Client: The target is a bacterial antitoxin SocA-like Panacea domain-containing protein.

Target sequence: MATVFDVADYILHQKGEMTAMKLQKLVYYSQAWGLVWDEAPLFDAKIEAWANGPVVPLLFQAHQGEYVVSREPRGDRNNLSDEQRETIDAVLAHYGDKAAAWLSDLTHREDPWRDARHGLADGERGNREITHASMAEFYGNL

Starting antibody Fv, numbered sequentially along each chain: VH: EVQLQQSGAELVKPGASVKLSCTASGFTVTYQTMHWVKQRPEQGLEWIGRILAFLGLLKYDPKFQGKATITADTSSNTAYLQLSSLTSEDTAVYYCARIASKNYWGQGTTLTVSS VL: DIVLTQSQKFMSTSVGDRVSVTCKASQNVGNYFAWYQQKPGQSPKALIYSASTRYSGVPDRFTGSGSGTDFTLTISNVQSEDLAEYFCQQFHSSTLTFGGGTKLEIK

Modelled complex:
């Protein structure tokens, strides 16, 4: 099983430097569409529904104090299969040129984040998990 | 309700090409992984490949590389399987299928390749 | 390529019996594994996914078990309508493969 750091390393290799927030969203959509196309998660790290969109807390903790990231030495993109890299490349082709705020706003309109925010006010802190099941159900039935 | 409606039976000569269709209702083909499967009476089920049109993703079983071309048309909500350089080995029933939490198969299209 | 082997091509049973259809994978597929039923003249129908989870509407008498390389579909209290061919399928690799099938005959 690849780690979220392997995925982040690959994304940064393909797209170069970006904000930590943008990287979080591209990691999220890579997992989402990997569940649809590969029918398996790319990584096991938990995704949570934070106020500004889906976040992998493990990756967030690794990037604390950094607004922009250019490399992810905790991962090795060579741990990804050719299939996993192909899936991520397709996600990057579709989402990779969008601004971090645009991607964040998109996630706020989609059921996986919204359902994990049930009962919370806009902007209220929350950390409920966005499950593989909820992602697969939503993105696999668009 | 979800339905996959496949095109009718085909009788074609060796060496020709054919394009089989699979039209969806009740969901949008573009955002789904659509599969094609070949079945011959004594050979069972053989997976041909899959497409996810939204992301431009395609995968084929190596045995069908160069034989099969899978496409999708968003405007007609239809997936296609094109088979080229037909031989008697291509005589089979071909299914389109959606394999996710909701498992749906088309009714199948019989292709006969005969002189 | 992950080869799935169903060693029994044909099985015969009676209404009310318990029968087990087996499938062996050439390598570890975890639980990325499914079972299909195909009745004569019909399209395949999925019975089991993730090795042991029944699809909605599948009777409780169909049970999937196993993981890794050895998988079993058990049909308890066999009914006349269970006359079909049963296929195993793996989706661990990007290239999906099916087993060769087991035809179940009801006496």
């Amino acid at each position: 099983m690849a780690t979220v750091f392997d995925v982040a390393d690959y994304i940064l290799h393909q797209k170069g430097e970006m904000t930590a927030m943008k990287l979080q969203k591209l990691v999220y959509y890579s997992q989402a569409w990997g569940l649809v196309w590969d029918e398996a998660p790319l990584f096991d790290a938990k995704i949570e529904a934070w106020a500004n969109g889906p976040v992998v807390p493990l990756l967030f903790q690794a990037h604390q104090g950094e607004y922009v990231v250019s490399r992810e030495p905790r991962g090795d993109r060579n741990n990804l299969s050719d299939e996993q890299r192909e899936t991520i490349d397709a996600v990057l082709a579709h989402y990779g040129d969008k601004a971090a705020a645009w991607l964040s706003d998109l996630t706020h309109r989609e059921d996986p984040w919204r359902d994990a925010r049930h009962g919370l006010a806009d902007g209220e802190r929350g950390n409920r998990e966005i499950t593989h099941a909820s992602m697969a159900e939503f993105y696999g039935n668009l | 309700e979800v339905q996959l409606q496949q095109s009718g039976a085909e009788l074609v000569k060796p060496g020709a090409s054919v394009k089989l269709s699979c039209t969806a209702s009740g969901f949008t083909v573009t955002y789904q992984t659509m599969h094609w499967v070949k079945q011959r009476p004594e050979q069972g089920l053989e997976w041909i490949g899959r497409i996810l049109a939204f992301l431009g993703l395609l995968k084929y079983d190596p045995k069908f590389q160069g034989k099969a071309t899978i496409t999708a048309d968003t405007s007609s909500n239809t997936a296609y399987l094109q088979l080229s350089s037909l031989t008697s080995e291509d005589t089979a029933v071909y299914y389109c299928a959606r394999i996710a939490s909701k498992n749906y198969w088309g009714q199948g299209t019989t292709l006969t390749v005969s002189s | 390529d992950i080869v799935l082997t169903q060693s029994q091509k044909f099985m015969s049973t009676s209404v009310g019996d318990r029968v087990s259809v087996t499938c062996k994978a050439s390598q570890n597929v975890g639980n990325y594994f499914a079972w299909y039923q195909q009745k004569p003249g019909q399209s395949p129908k999925a019975l089991i996914y993730s090795a042991s989870t029944r699809y909605s509407g599948v009777p409780d008498r169909f049970t999937g078990s196993g993981s890794g390389t050895d998988f079993t579909l058990t049909i308890s209290n066999v009914q006349s309508e269970d006359l079909a061919e049963y296929f195993c399928q793996q989706f661990h690799s990007s290239t999906l493969t099916f087993g060769g099938g087991t035809k179940l005959e009801i006496k």

Consultant: All structures here are models, and the effects on binding are estimates drawn from them, untested by experiment.

Client: What happens on changing heavy-chain leucine 58 to asparagine?

Consultant: Predicted binding is weaker. Both side chains only graze the target's Trp37 from CDR-H2, while light-chain Phe91 loses contact with the target's Glu39. The cost may therefore be indirect, and the starting design remains the incumbent.

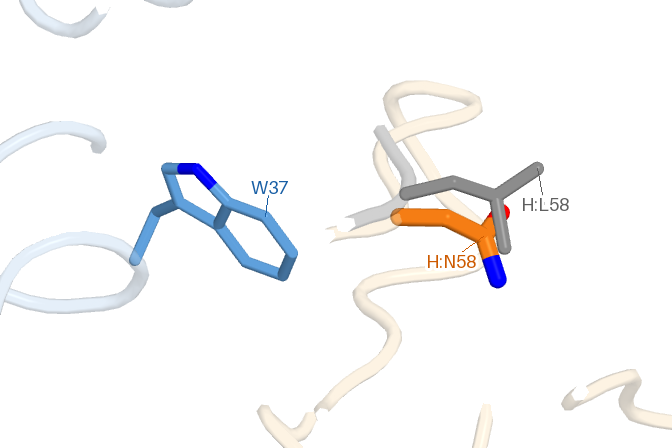
Heavy-chain leucine 58 to asparagine beside target Trp37, with the old side chain gray, the new one orange and the target blue. Each close-up shows one of several predicted models, with close polar atoms joined by dashes; the text counts only contacts that most of the models share.

Client: And heavy-chain tyrosine 31 to leucine?

Consultant: This mutant underperforms in silico. Leucine still rests against the target's Leu142, as the CDR-H1 tyrosine does, so the contacts offer no clear explanation. A broad ring may simply cover that residue better.

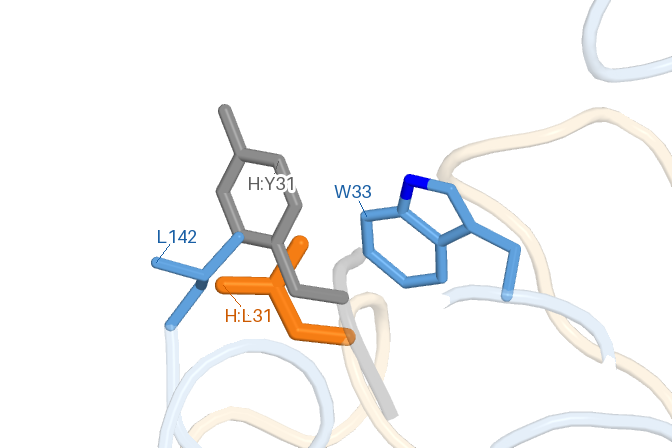
Heavy-chain tyrosine 31 to leucine, with target Trp33 and Leu142.

Client: What about heavy-chain leucine 55 to glutamine together with leucine 58 to arginine?

Consultant: The pair is predicted to weaken binding greatly, and no reliable bound arrangement emerges. In the incumbent, Leu55 nestles against the target's Trp33, Ala90 and His94. A polar amide plausibly suits that largely hydrophobic patch poorly, though the arginine could also contribute.

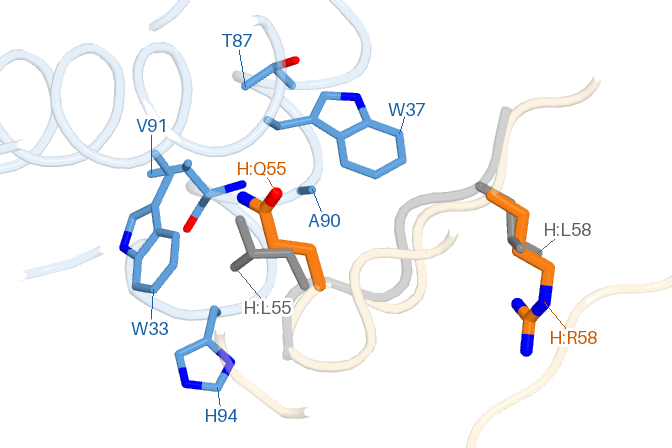
Heavy-chain leucine 55 to glutamine and leucine 58 to arginine, laid onto the earlier design's pose near target Trp33, Trp37, Ala90 and His94.

Client: Suppose the heavy chain has tyrosine 31 to phenylalanine and phenylalanine 54 to serine.

Consultant: That is computed to be highly unfavorable, with the antibody's placement left uncertain. Tyr31 normally meets the target's Leu142, and Phe54 lies against its Trp33 and His94. Losing a whole ring at 54 seems more drastic than losing a hydroxyl at 31, but their effects are not separated.

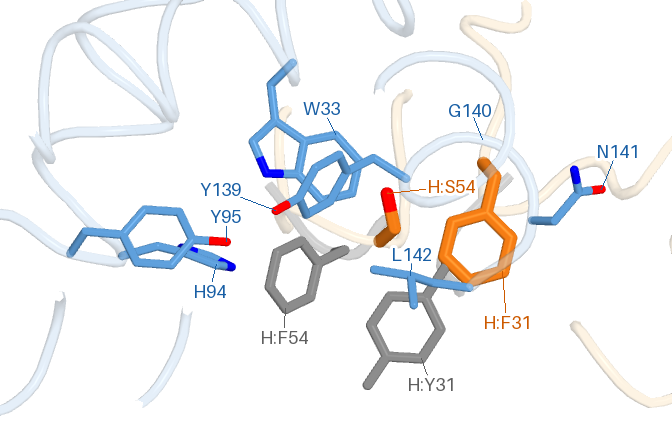
Heavy-chain tyrosine 31 to phenylalanine and phenylalanine 54 to serine, with target Trp33, His94 and Leu142.

Client: How does heavy-chain leucine 57 to methionine fare?

Consultant: It is predicted to be harmless, with no clear gain, so the incumbent stays. Methionine keeps leucine's contacts with the target's Trp37 and Ala90 and also reaches Thr87, while the backbone of heavy-chain Ser101 gains a hydrogen bond to the target's Glu39. Either flexible hydrophobic side chain seems adequate here.

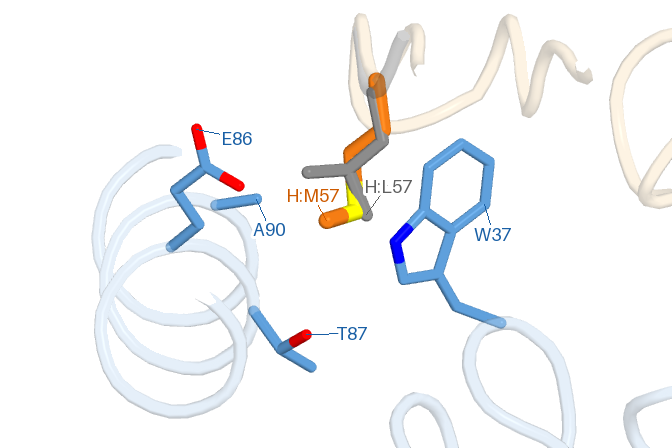
Heavy-chain leucine 57 to methionine, with target Trp37, Thr87 and Ala90.

Client: And heavy-chain arginine 50 to histidine with light-chain phenylalanine 91 to threonine?

Consultant: Predicted binding is far weaker, and the model settles on no convincing complex. Arg50 ordinarily lies along the target's Trp37 and hydrogen bonds to its backbone, while Phe91 touches the target's Glu39. Both replacements are shorter and may fail to reach their partners.

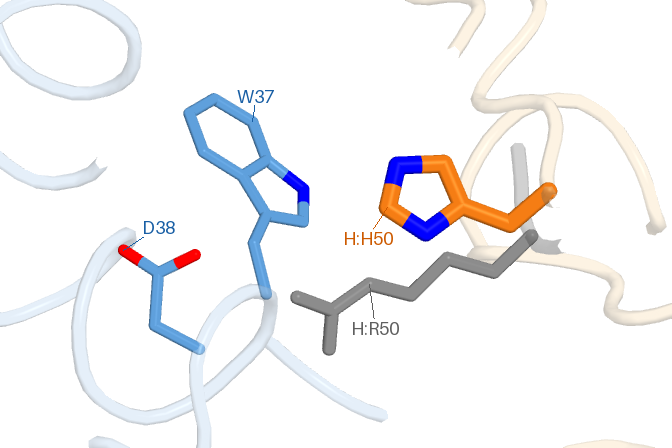
Heavy-chain arginine 50 to histidine, with target Trp37 and Asp38.

Client: What does light-chain serine 94 to asparagine do?

Consultant: It is predicted to be very harmful. This CDR-L3 serine touches the target's Glu83 and hydrogen bonds to it through its own backbone. Asparagine keeps the contact but bonds through its side chain instead. The backbone bond may position the loop better, although that hardly explains so large a loss.

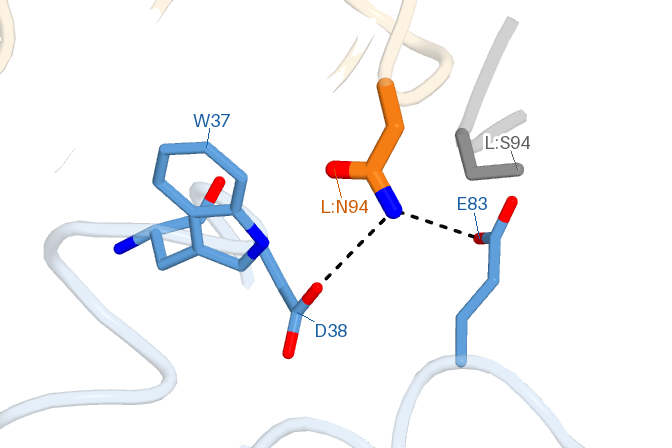
Light-chain serine 94 to asparagine, with target Trp37, Asp38 and Glu83.

Client: What about heavy-chain isoleucine 51 to phenylalanine plus light-chain phenylalanine 91 to tryptophan?

Consultant: This mutant outperforms in silico and becomes the incumbent. Heavy-chain position 51 only skims the target's Trp37 with either residue. Light-chain Trp91 hydrogen bonds to the backbone of the target's Glu39, where phenylalanine merely leaned on that residue. The indole's donor group is a plausible source of the gain, though neither change appears alone.

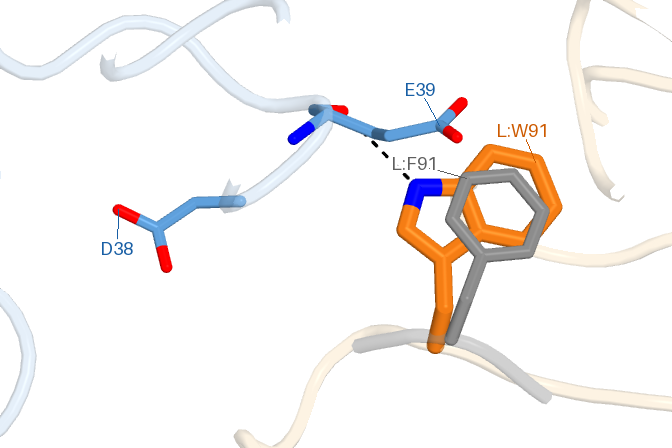
Light-chain phenylalanine 91 to tryptophan, with target Asp38 and Glu39.

Client: On that background, what comes of heavy-chain threonine 33 to valine?

Consultant: The change is predicted to strengthen binding, and it carries forward. Threonine hydrogen bonds to the backbone of the target's Val36 and touches Trp37, whereas valine makes nonpolar contact with both. The side chains have similar shapes, which suggests that a methyl group is worth more here than a hydroxyl and its bond.

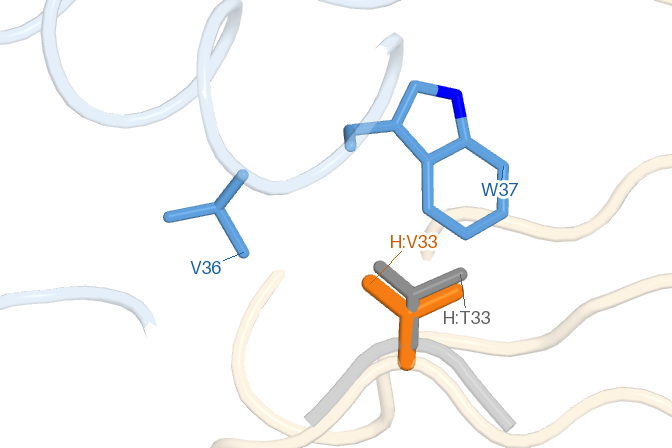
Heavy-chain threonine 33 to valine, with target Val36 and Trp37.

Client: And heavy-chain leucine 57 to glycine with leucine 58 to phenylalanine?

Consultant: Together they are computed to be strongly unfavorable, yielding no dependable docking. The incumbent's Leu57 covers the target's Trp37, Glu86 and Ala90. Glycine removes that cover and may loosen the loop, while the ring at the peripheral position 58 could add its own cost.

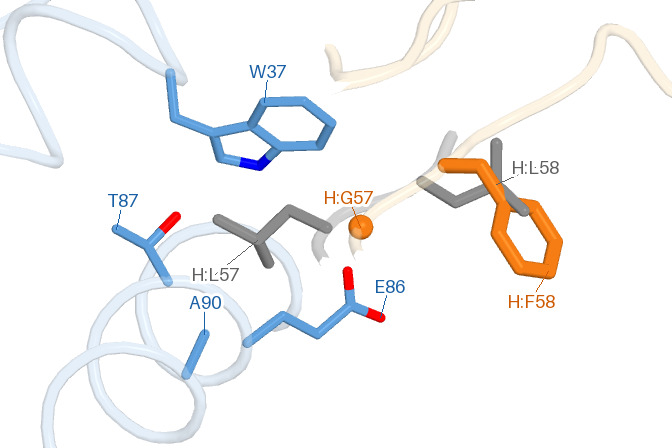
Heavy-chain leucine 57 to glycine and leucine 58 to phenylalanine, with target Trp37, Glu86 and Ala90.

Client: How about heavy-chain serine 101 to phenylalanine with light-chain tyrosine 32 to leucine?

Consultant: Predicted binding is weaker. In CDR-H3, the phenylalanine reaches the target's Ala136, where serine has no lasting contact. In CDR-L1, however, leucine gives up tyrosine's contact with the target's Ala40. The new contact may not make up for the old one.

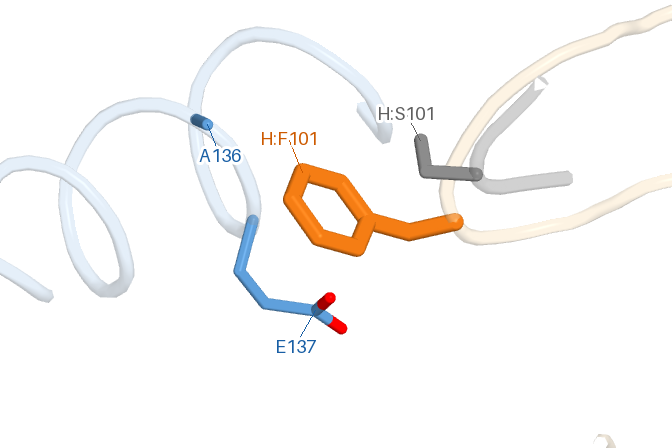
Heavy-chain serine 101 to phenylalanine near target Ala136 and Glu137, with the old binder laid onto the new pose.

Client: Take heavy-chain phenylalanine 54 to asparagine and leucine 55 to isoleucine.

Consultant: That mutant underperforms badly in silico. Isoleucine preserves leucine's contacts with the target's Trp33, Ala90 and His94, but asparagine only brushes Trp33 and His94, where phenylalanine sits snugly. Heavy-chain Lys59 also loses a salt bridge to the target's Glu83. The missing ring is the likelier cause, though it is not isolated.

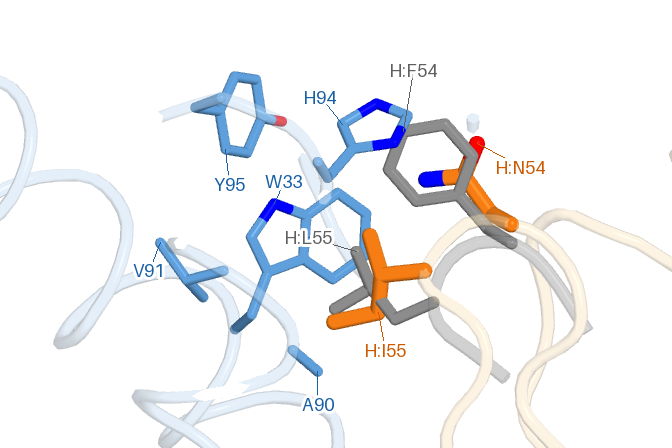
Heavy-chain phenylalanine 54 to asparagine and leucine 55 to isoleucine, with target Trp33, Ala90 and His94.

Client: What of heavy-chain arginine 50 to leucine and leucine 55 to phenylalanine?

Consultant: The combination is predicted to weaken binding sharply, leaving no trustworthy model of the complex. Leucine at 50 cannot reproduce arginine's hydrogen bond to the target's Trp37 backbone, or its salt bridge to Asp38 in the incumbent. Phenylalanine at 55 may also crowd the target's Trp33, Ala90 and His94.

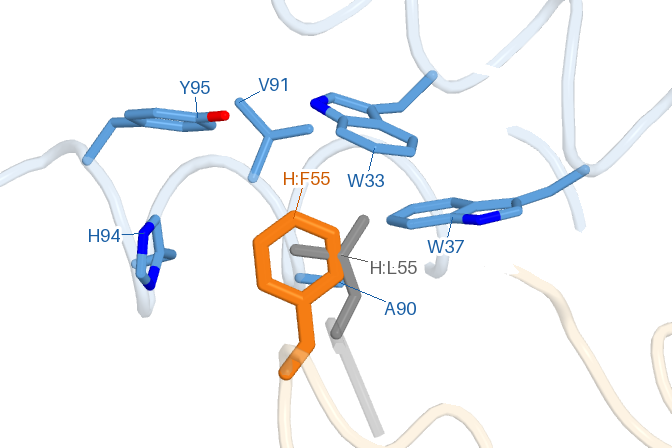
Heavy-chain leucine 55 to phenylalanine, with target Trp33, Ala90 and His94.

Client: And heavy-chain threonine 28 to asparagine with arginine 50 to lysine?

Consultant: This pair is computed to be favorable, giving a new incumbent. Position 28 stays at the fringe of the target's Leu142. Lysine retains the contact with the target's Trp37 and the bond to its backbone, but drops the salt bridge to Asp38. That bridge thus looks dispensable, though the contacts do not explain the gain or show which change provides it.

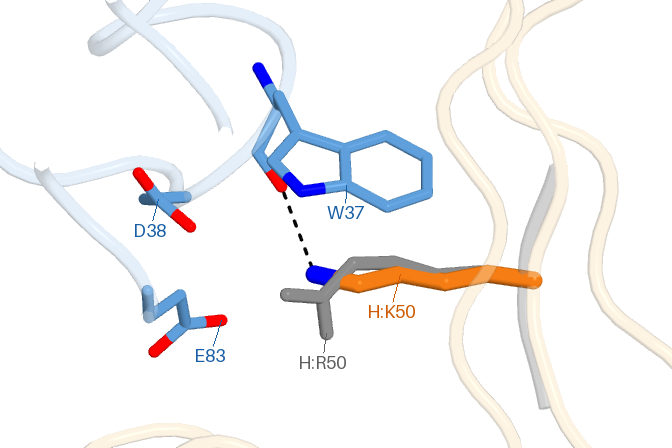
Heavy-chain arginine 50 to lysine, with target Trp37, Asp38 and Glu83.

Client: What follows from heavy-chain leucine 52 to arginine and leucine 58 to methionine?

Consultant: Predicted binding is much weaker. Leu52 touches both Trp33 and Trp37 of the target, but arginine keeps only Trp37, and Met58 has no consistent partner. The antibody also sits differently: heavy-chain Lys50 loses its hold on the target's Trp37, and heavy-chain Val33 leaves Val36. Heavy-chain Asn28, Tyr31 and Gln32 gain hydrogen bonds to the target's Leu142, Trp37 and Tyr139, respectively, without rescuing the mutant. A charge beside the tryptophans may be what displaces it.

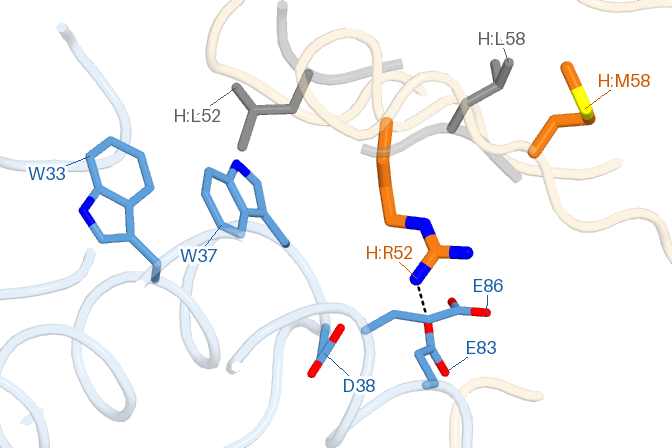
Heavy-chain leucine 52 to arginine and leucine 58 to methionine, with target Trp33, Trp37 and Asp38.

Client: How does heavy-chain alanine 100 to histidine compare?

Consultant: It is computed to be roughly neutral, and alanine stays. Histidine keeps this CDR-H3 position's contact with the target's Glu39 and adds a hydrogen bond. Stripping water from the two polar groups may cost about as much as the bond returns.

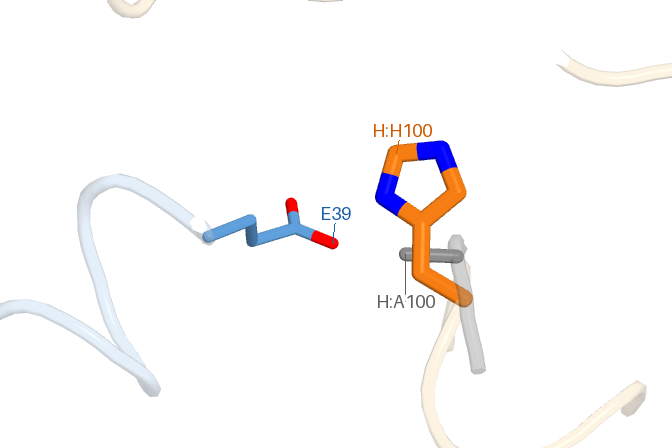
Heavy-chain alanine 100 to histidine, with target Glu39.

Client: And heavy-chain phenylalanine 54 to valine with leucine 58 to threonine?

Consultant: The pair is predicted to be harmful. Valine still meets the target's Trp33 and His94, adding a bond from its backbone to His94, and Thr58 remains marginal to Trp37. Heavy-chain Leu55 and Leu57 pick up the target's Val91 and Glu86, but heavy-chain Val33 loses Val36 and light-chain Tyr32 loses Ala40. Light-chain Trp91 switches its bond from the backbone of the target's Glu39 to the side chain. A smaller hydrophobe at 54 may only partly replace the ring, though threonine could share the blame.

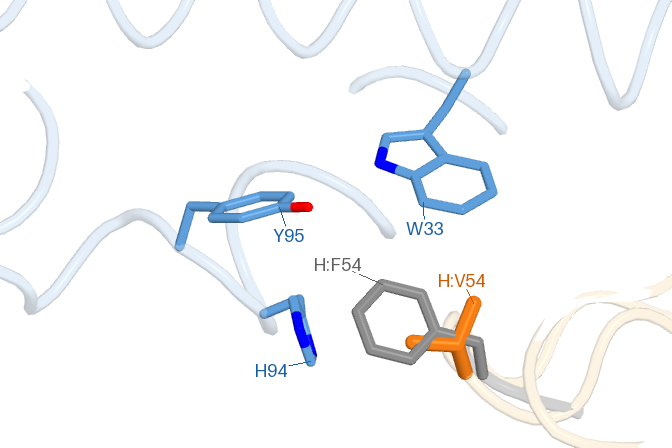
Heavy-chain phenylalanine 54 to valine, with target Trp33, His94 and Tyr95.

Client: Which design is best overall?

Consultant: It is the incumbent with heavy-chain Asn28, Val33, Lys50 and Phe51, plus light-chain Trp91. Its predicted binding is far stronger than the starting design's, and its interface is modeled with confidence.

Final sequence: VH: EVQLQQSGAELVKPGASVKLSCTASGFNVTYQVMHWVKQRPEQGLEWIGKFLAFLGLLKYDPKFQGKATITADTSSNTAYLQLSSLTSEDTAVYYCARIASKNYWGQGTTLTVSS VL: DIVLTQSQKFMSTSVGDRVSVTCKASQNVGNYFAWYQQKPGQSPKALIYSASTRYSGVPDRFTGSGSGTDFTLTISNVQSEDLAEYFCQQWHSSTLTFGGGTKLEIK

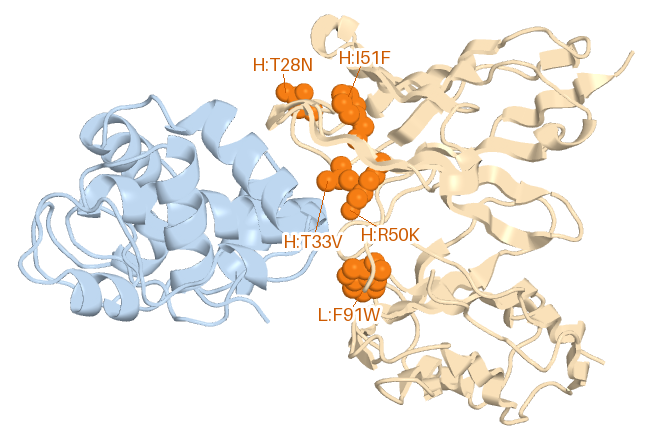
The whole final complex, with the target pale blue, the binder pale orange and the side chains that differ from the start as orange spheres.

Client: So what does this target want from a binder?

Consultant: The predictions favor hydrophobic cover over the helical surface formed by its Trp33, Val36, Trp37, Ala90 and His94. The heavy chain supplies this with valine at 33, leucine at 52 and 55, phenylalanine at 54, and leucine or methionine at 57. Heavy-chain position 50 appears to need a long hydrogen-bond donor that reaches the target's Trp37 backbone, and lysine serves well.

Around that core, the favored design sets light-chain Trp91 and Tyr32 against the target's Glu39 and Ala40, and keeps serine at light-chain 94. Heavy-chain Tyr31, Gln32 and Arg98 meet the target's Leu142, Gly140 and Asn141, respectively.

The predictions argue against polar, charged or tiny side chains in the hydrophobic CDR-H2 positions, although that evidence comes from paired changes. They also discourage trading heavy-chain Tyr31 for leucine, or replacing heavy-chain Leu58 despite its slight contact. An extra hydrogen bond alone is no assurance of stronger predicted binding.